# Fitting a minibinder to a Pseudomonas autoinducer binding domain

The target is an autoinducer binding domain-containing protein from Pseudomonas, and the sequence here may cover only one domain of it.

Target sequence: MKCRTIEHWQRLSDLPAMLDALPDITNELGFRFHDFSFCSPGHHVESGNLPAGAPALIHAALELSAPHQQGSELPLFWTPEIFAATPDMWARAQAMGLTHGWVQPLHDGTARSSLALLRPDASVSAAELYEKAAIVIWVGKQLHRAAAQAGHGGSSV

Its site combines helical surfaces, around E7 and from L129 to K141, with a loop running through E73 and L74. The 64-residue minibinder meets it mainly through its own helices 1 and 3.

Starting binder: MSDKIFREMIEALISMAKKAMKYKSPEEREKVLKAIEKYEKNKDGPRGEHEEIERILLDFLIDD

All structures and outcomes here come from computation, and no affinity has been measured. Each round makes replacements in the binder, starting from the best design so far.

## The two contact helices

Problem: Round 1 makes I5->L in helix 1 and I62->L in helix 3. Does moving a side-chain branch matter?

Solution: The pair is predicted to boost binding and is kept. Binder L5 touches the same target residues as before: I6, E7, Q10 and W138. Binder L62 adds target P75 and A133 to L129 and Y130, and new hydrogen bonds form with target Q10 and K141. Leucine branches farther from the backbone and may settle better here, though neither replacement is tested alone.

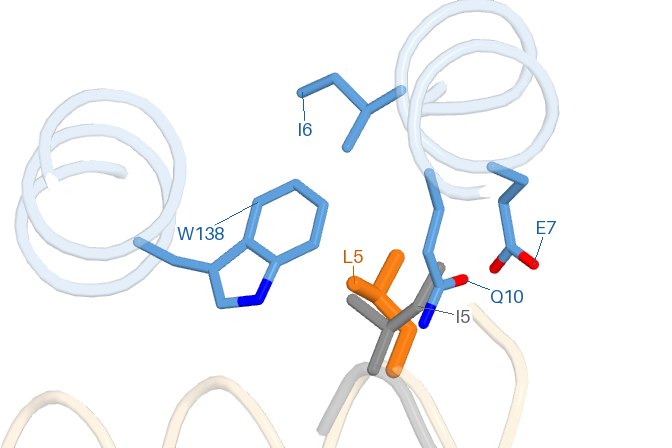
I5->L beside target I6, E7, Q10 and W138, with the old side chain gray, the new one orange and target residues blue. Dashes in these pictures mark polar contacts in a single prediction; some don't hold up in repeat predictions, and the text doesn't count them.

Problem: Round 2 tries A20->S, late in helix 1. What does one hydroxyl do?

Solution: It scores above the best design so far and is carried forward. Alanine only grazes target L74, whereas serine rests against it. Binder M16 also reaches target Q104, and binder Y23 hydrogen-bonds to the backbone of target S72. Serine itself shows no hydrogen bond to the target, so the benefit may come from reseating its neighbors.

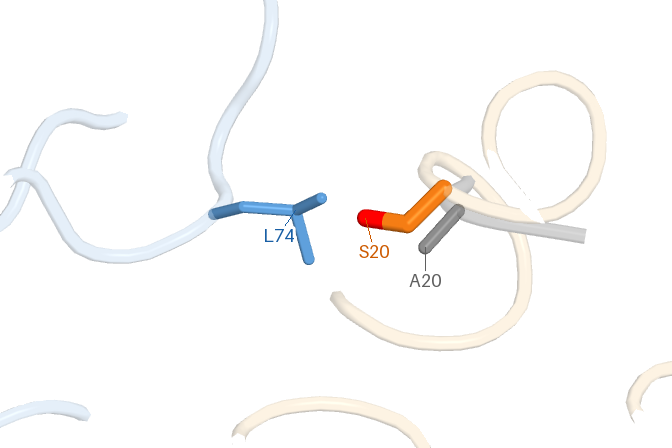
A20->S beside target L74.

Problem: Round 3 combines K4->S and M9->I in helix 1 with L62->F in helix 3. How does it fare?

Solution: The trio is predicted to diminish binding and is dropped. Binder S4 gains a hydrogen bond to target Q10, but I9 loses target I135 and F62 trades target Y130 for P75. The contacts with target L74, Q104 and the S72 backbone gained in round 2 also vanish. The larger ring may shift the binder, but any of the three could contribute.

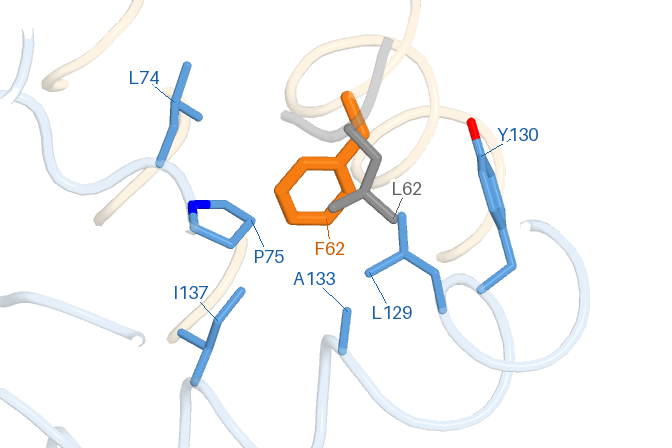
L62->F among target P75, L129, Y130 and A133.

Problem: Round 4 brings S2->F and K24->Y in loops, L13->F in helix 1 and L61->M in helix 3. What follows?

Solution: The variant scores far below the best design so far. No reliable bound arrangement emerges, so its contacts are unknown. Binder L13 normally lies against target A134, where a ring might be crowded, but four replacements leave the cause open.

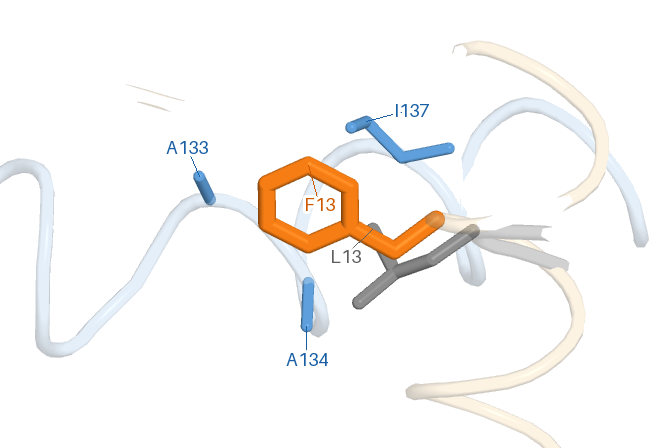
L13->F near target A133, A134 and I137.

Problem: Round 5 puts R55->W and L61->W into helix 3. Do large rings suit it?

Solution: Together they are predicted to diminish binding. Binder W55 lies on target Y130, as arginine does. W61 turns a glancing approach into packing against target L74, P75, Q104 and I137. However, binder S20 loses target L74, binder Y23 loses its hydrogen bond, and binder K19 nears the like-charged target K141. Local gains seem to cost fit elsewhere.

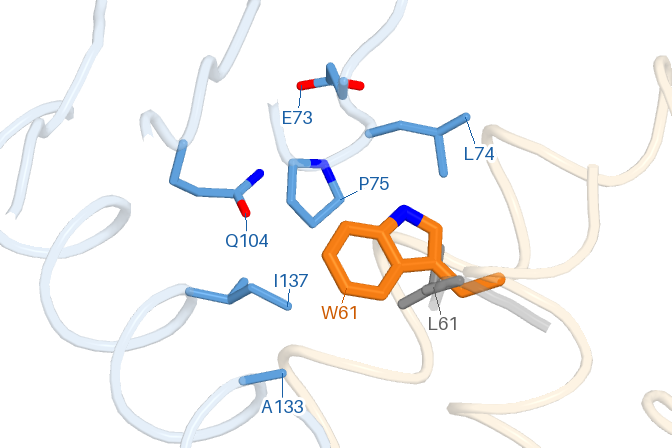
L61->W among target L74, P75, Q104 and I137.

## Helix 1 and the loops

Problem: Round 6 changes helix 1 with M9->F, A12->Y and K19->Y. How does an aromatic face do?

Solution: It scores far below the best design so far, with no trustworthy placement on the target. Binder K19 normally makes a salt bridge to target E73, which uncharged tyrosine cannot do. Tyrosine at 12 may also be too large where alanine sits against target W138. Neither explanation is isolated.

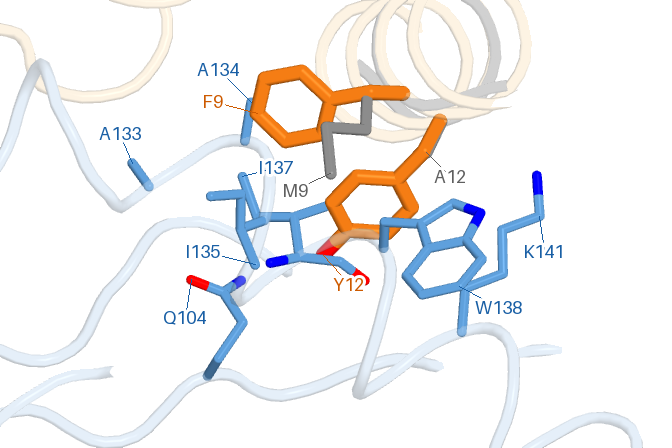
A12->Y and M9->F, laid onto the earlier design's pose, near target A134, I135, W138 and K141.

Problem: Round 7 joins M9->I in helix 1 to the loop replacements K22->R, Y23->F and D64->Q. What is the effect?

Solution: The set is predicted to boost binding, and all four stay. Binder R22 hydrogen-bonds to the backbone of target Q70, which lysine hardly reaches. F23 gives up tyrosine's hydrogen bond but adds packing on target P67 and Q70, while Q64 finds target F77. Binder I9 again loses target I135. Since I9 also appears in the weaker round 3, the wider loop contacts are a plausible source of the gain.

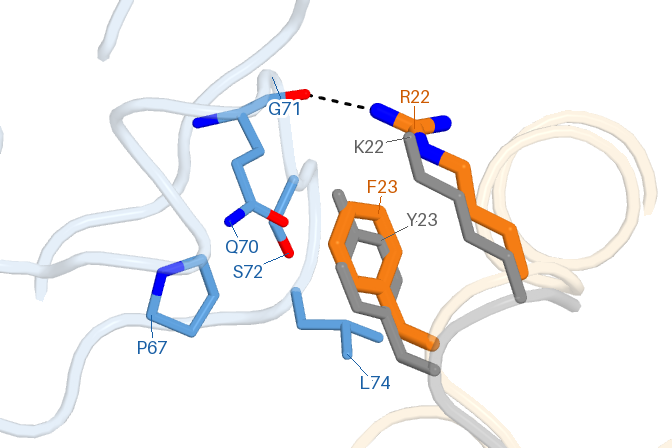
Y23->F and K22->R beside target P67, Q70, S72 and L74.

Problem: Round 8 tries M1->A at the chain's start with L5->T and L13->Q in helix 1. How does this more polar surface perform?

Solution: It is predicted to diminish binding greatly, and no dependable complex is found. Beforehand, binder M1 touches target C3, L5 covers a patch including target I6 and W138, and L13 meets target A134 and I137. Smaller or polar side chains probably cover these largely nonpolar surfaces less well.

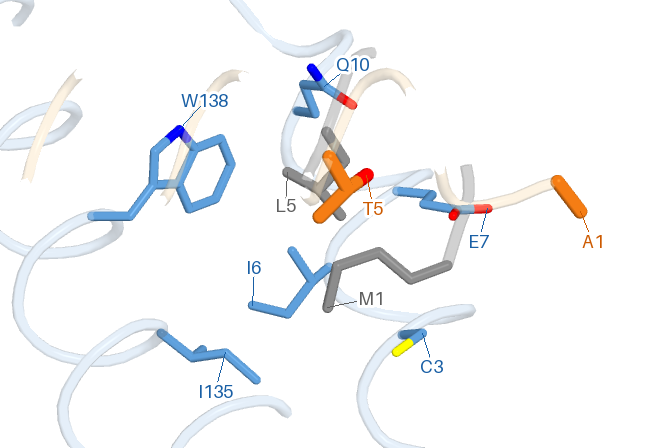
L5->T and M1->A, laid onto the earlier design's pose, near target C3, I6, E7 and W138.

Problem: Round 9 makes L5->Y, A12->E and M16->I, all in helix 1. Where does it land?

Solution: It scores far below the best design so far. Binder Y5 gains target I135 but leaves E7 and Q10. E12 forms a salt bridge with target R145 and touches K141, yet loses W138. Binder I16 loses target Q104, and binder S15 loses its hydrogen bond to target K141. The new charge pair apparently cannot offset the disturbed fit.

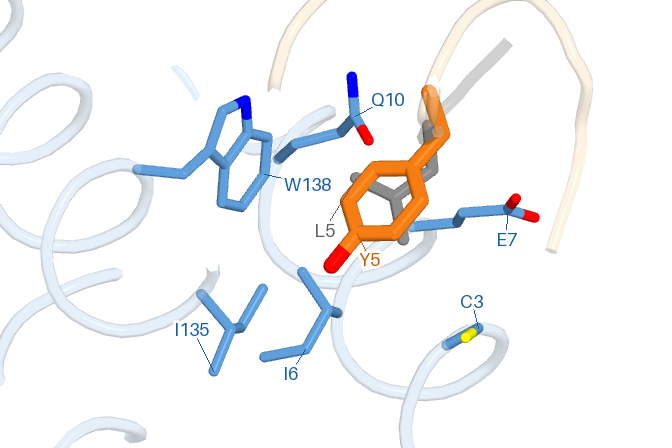
L5->Y among target I6, E7, Q10, I135 and W138.

## The surface around target I137 and W138

Problem: Round 10 combines S15->D and M16->L in helix 1 with L61->I in helix 3. What results?

Solution: This variant scores above the best design so far and takes its place. Binder D15 turns a hydrogen bond with target K141 into a salt bridge, a natural match for lysine's positive charge. L16 keeps target E73 and I137 while releasing Q104, and I61 settles onto target P75 and I137. The charge pair may help, but the credit cannot be divided.

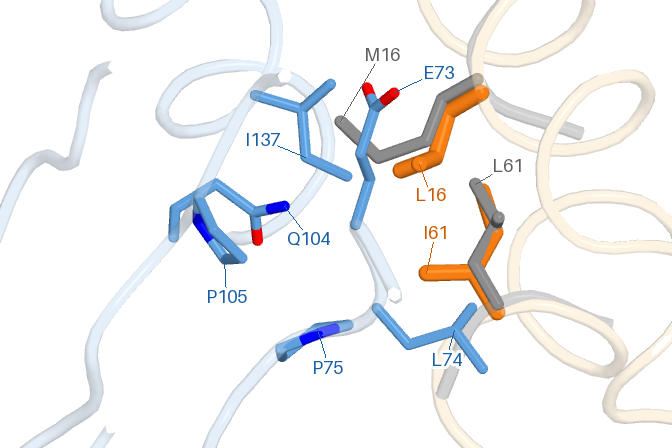
M16->L and L61->I near target E73, P75, Q104 and I137.

Problem: Round 11 tests A12->V alone in helix 1. Does a little more bulk count?

Solution: Predicted binding is essentially unchanged, so alanine stays. Valine adds target I137 and K141 to the existing W138 contact. There seems to be room for it, but touching more residues brings no clear benefit.

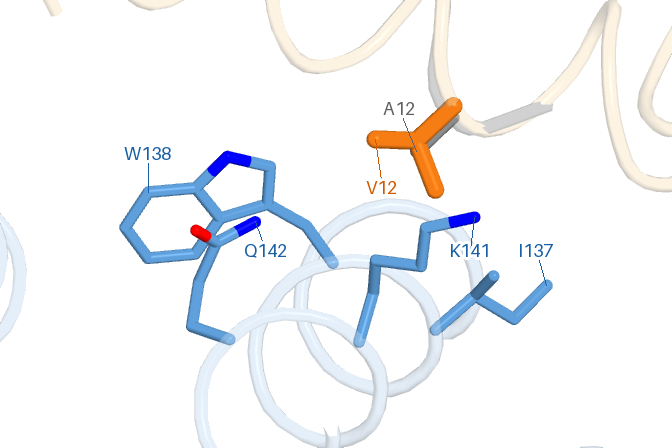
A12->V beside target I137, W138 and K141.

Problem: Round 12 reshapes helix 1 with L5->V, E8->W, A12->Y and L13->I. What happens?

Solution: The combination is predicted to diminish binding sharply. Binder Y12 hydrogen-bonds to target Q142 and R145, but V5 retains only target E7, W8 lacks glutamate's hydrogen bonds to target Q10 and W138, and I13 loses target I137. Lost packing at position 5 is one suspect; tyrosine at 12, also present in round 6, is another.

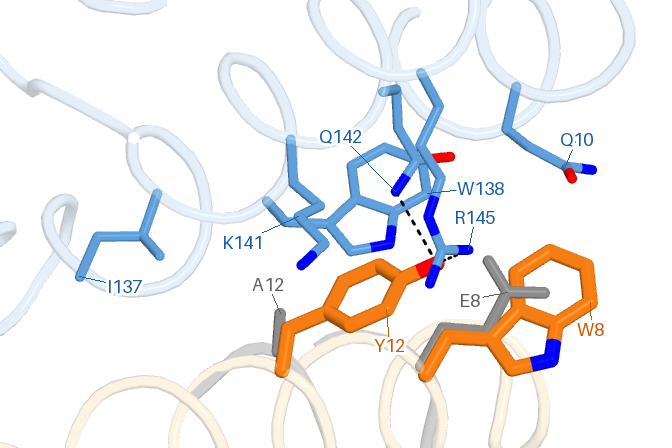
A12->Y and E8->W near target Q10, W138, Q142 and R145.

Problem: Round 13 makes only I9->F in helix 1. How does the ring compare?

Solution: It scores level with the best design so far and is not adopted. Binder F9 keeps target W138 and swaps A134 for I135, while binder L13, K24 and L58 each lose a contact. This tolerance suggests that phenylalanine at 9 does not by itself explain round 6.

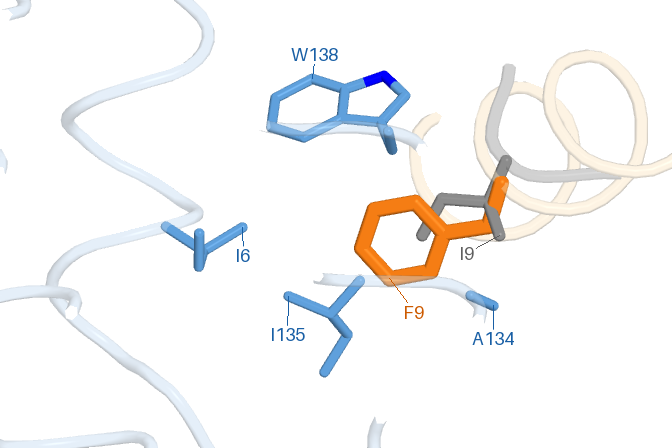
I9->F among target A134, I135 and W138.

Problem: Round 14 tries D3->E, I10->M and L13->A in helix 1. What changes?

Solution: Predicted binding holds about steady, and none is kept. Binder positions 3 and 10 have no lasting target contact before or after. A13 only brushes target A134 and I137, where leucine packs. That packing thus seems dispensable, a caution against blaming position 13 alone for rounds 4, 8 and 12.

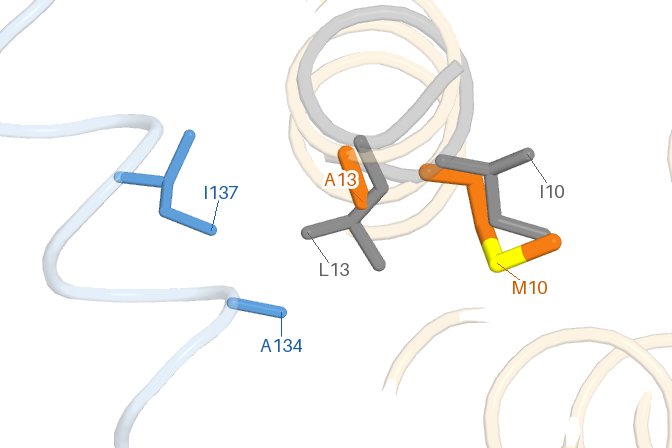
L13->A and I10->M, shown with target A134 and I137.

## The edges of the interface

Problem: Round 15 pairs L5->R and K19->R in helix 1 with Q64->H at the chain's end. How do they score?

Solution: They score below the best design so far. Binder R5 gains a salt bridge to target E7 and a hydrogen bond to Q10, but loses I6. R19 keeps its bridge to target E73 but not the hydrogen bond to the H107 backbone. H64 adds target L74, while binder S2 loses its backbone hydrogen bond to target E7. The new polar contacts may not repay these losses.

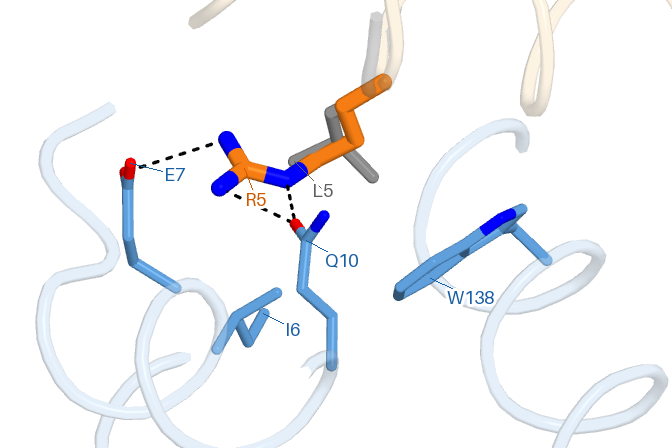
L5->R beside target I6, E7, Q10 and W138.

Problem: Round 16 makes E8->V alone in helix 1. Does the acidic group matter?

Solution: Predicted binding barely moves, so glutamate remains. Valine loses the hydrogen bonds to target Q10 and W138 but still packs on W138, and binder M1 picks up target I135. Those bonds may add little, perhaps because water can replace them.

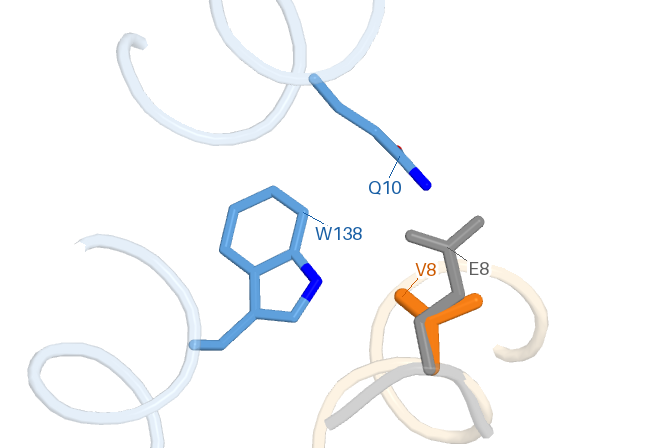
E8->V beside target Q10 and W138.

Problem: Round 17 combines M21->L in a loop with E52->A and I61->L in helix 3. What is the result?

Solution: It scores on a par with the best design so far and is set aside. Binder positions 21 and 52 make no persistent target contact, and L61 returns to skimming target L74, P75 and I137. This suggests that round 10 owes more to D15 or L16 than to I61.

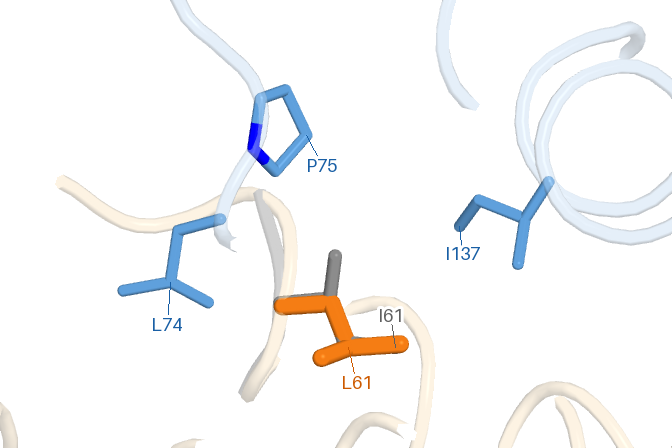
I61->L near target L74, P75 and I137.

## What this target wants

The overall best is the round 10 design, which also carries the replacements from rounds 1, 2 and 7. It scores far above the starting binder, with a confidently predicted interface.

Final binder: MSDKLFREIIEALIDLAKKSMRFKSPEEREKVLKAIEKYEKNKDGPRGEHEEIERILLDFILDQ

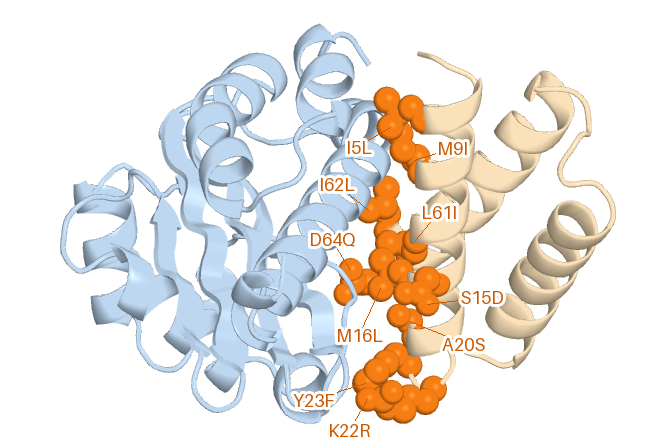
The final complex, with the target pale blue, the binder pale orange and side chains that differ from the start as orange spheres.

Along helix 1, the predictions favor leucine at binder position 5 against target I6 and W138, a nonpolar residue at 9, a small one at 12, and leucine at 16 against target I137. Binder D15 and K19 supply opposite charges to target K141 and E73. Serine at 20, beside target L74, is the only gain shown by a lone replacement.

In the loops, the favored design uses binder R22 and F23 around target Q70, and Q64 against target F77. In helix 3, binder R55, L58, D59 and L62 gather around target Y130, while position 61 accepts leucine or isoleucine. Binder positions 8 and 13 also tolerate valine and alanine, respectively.

The predictions argue against giving up binder L5 or K19, placing tyrosine or glutamate at 12, and adding large rings at 55, 61 or 62, although these warnings all come from combined replacements. They favor side chains that fit without displacing their neighbors' contacts.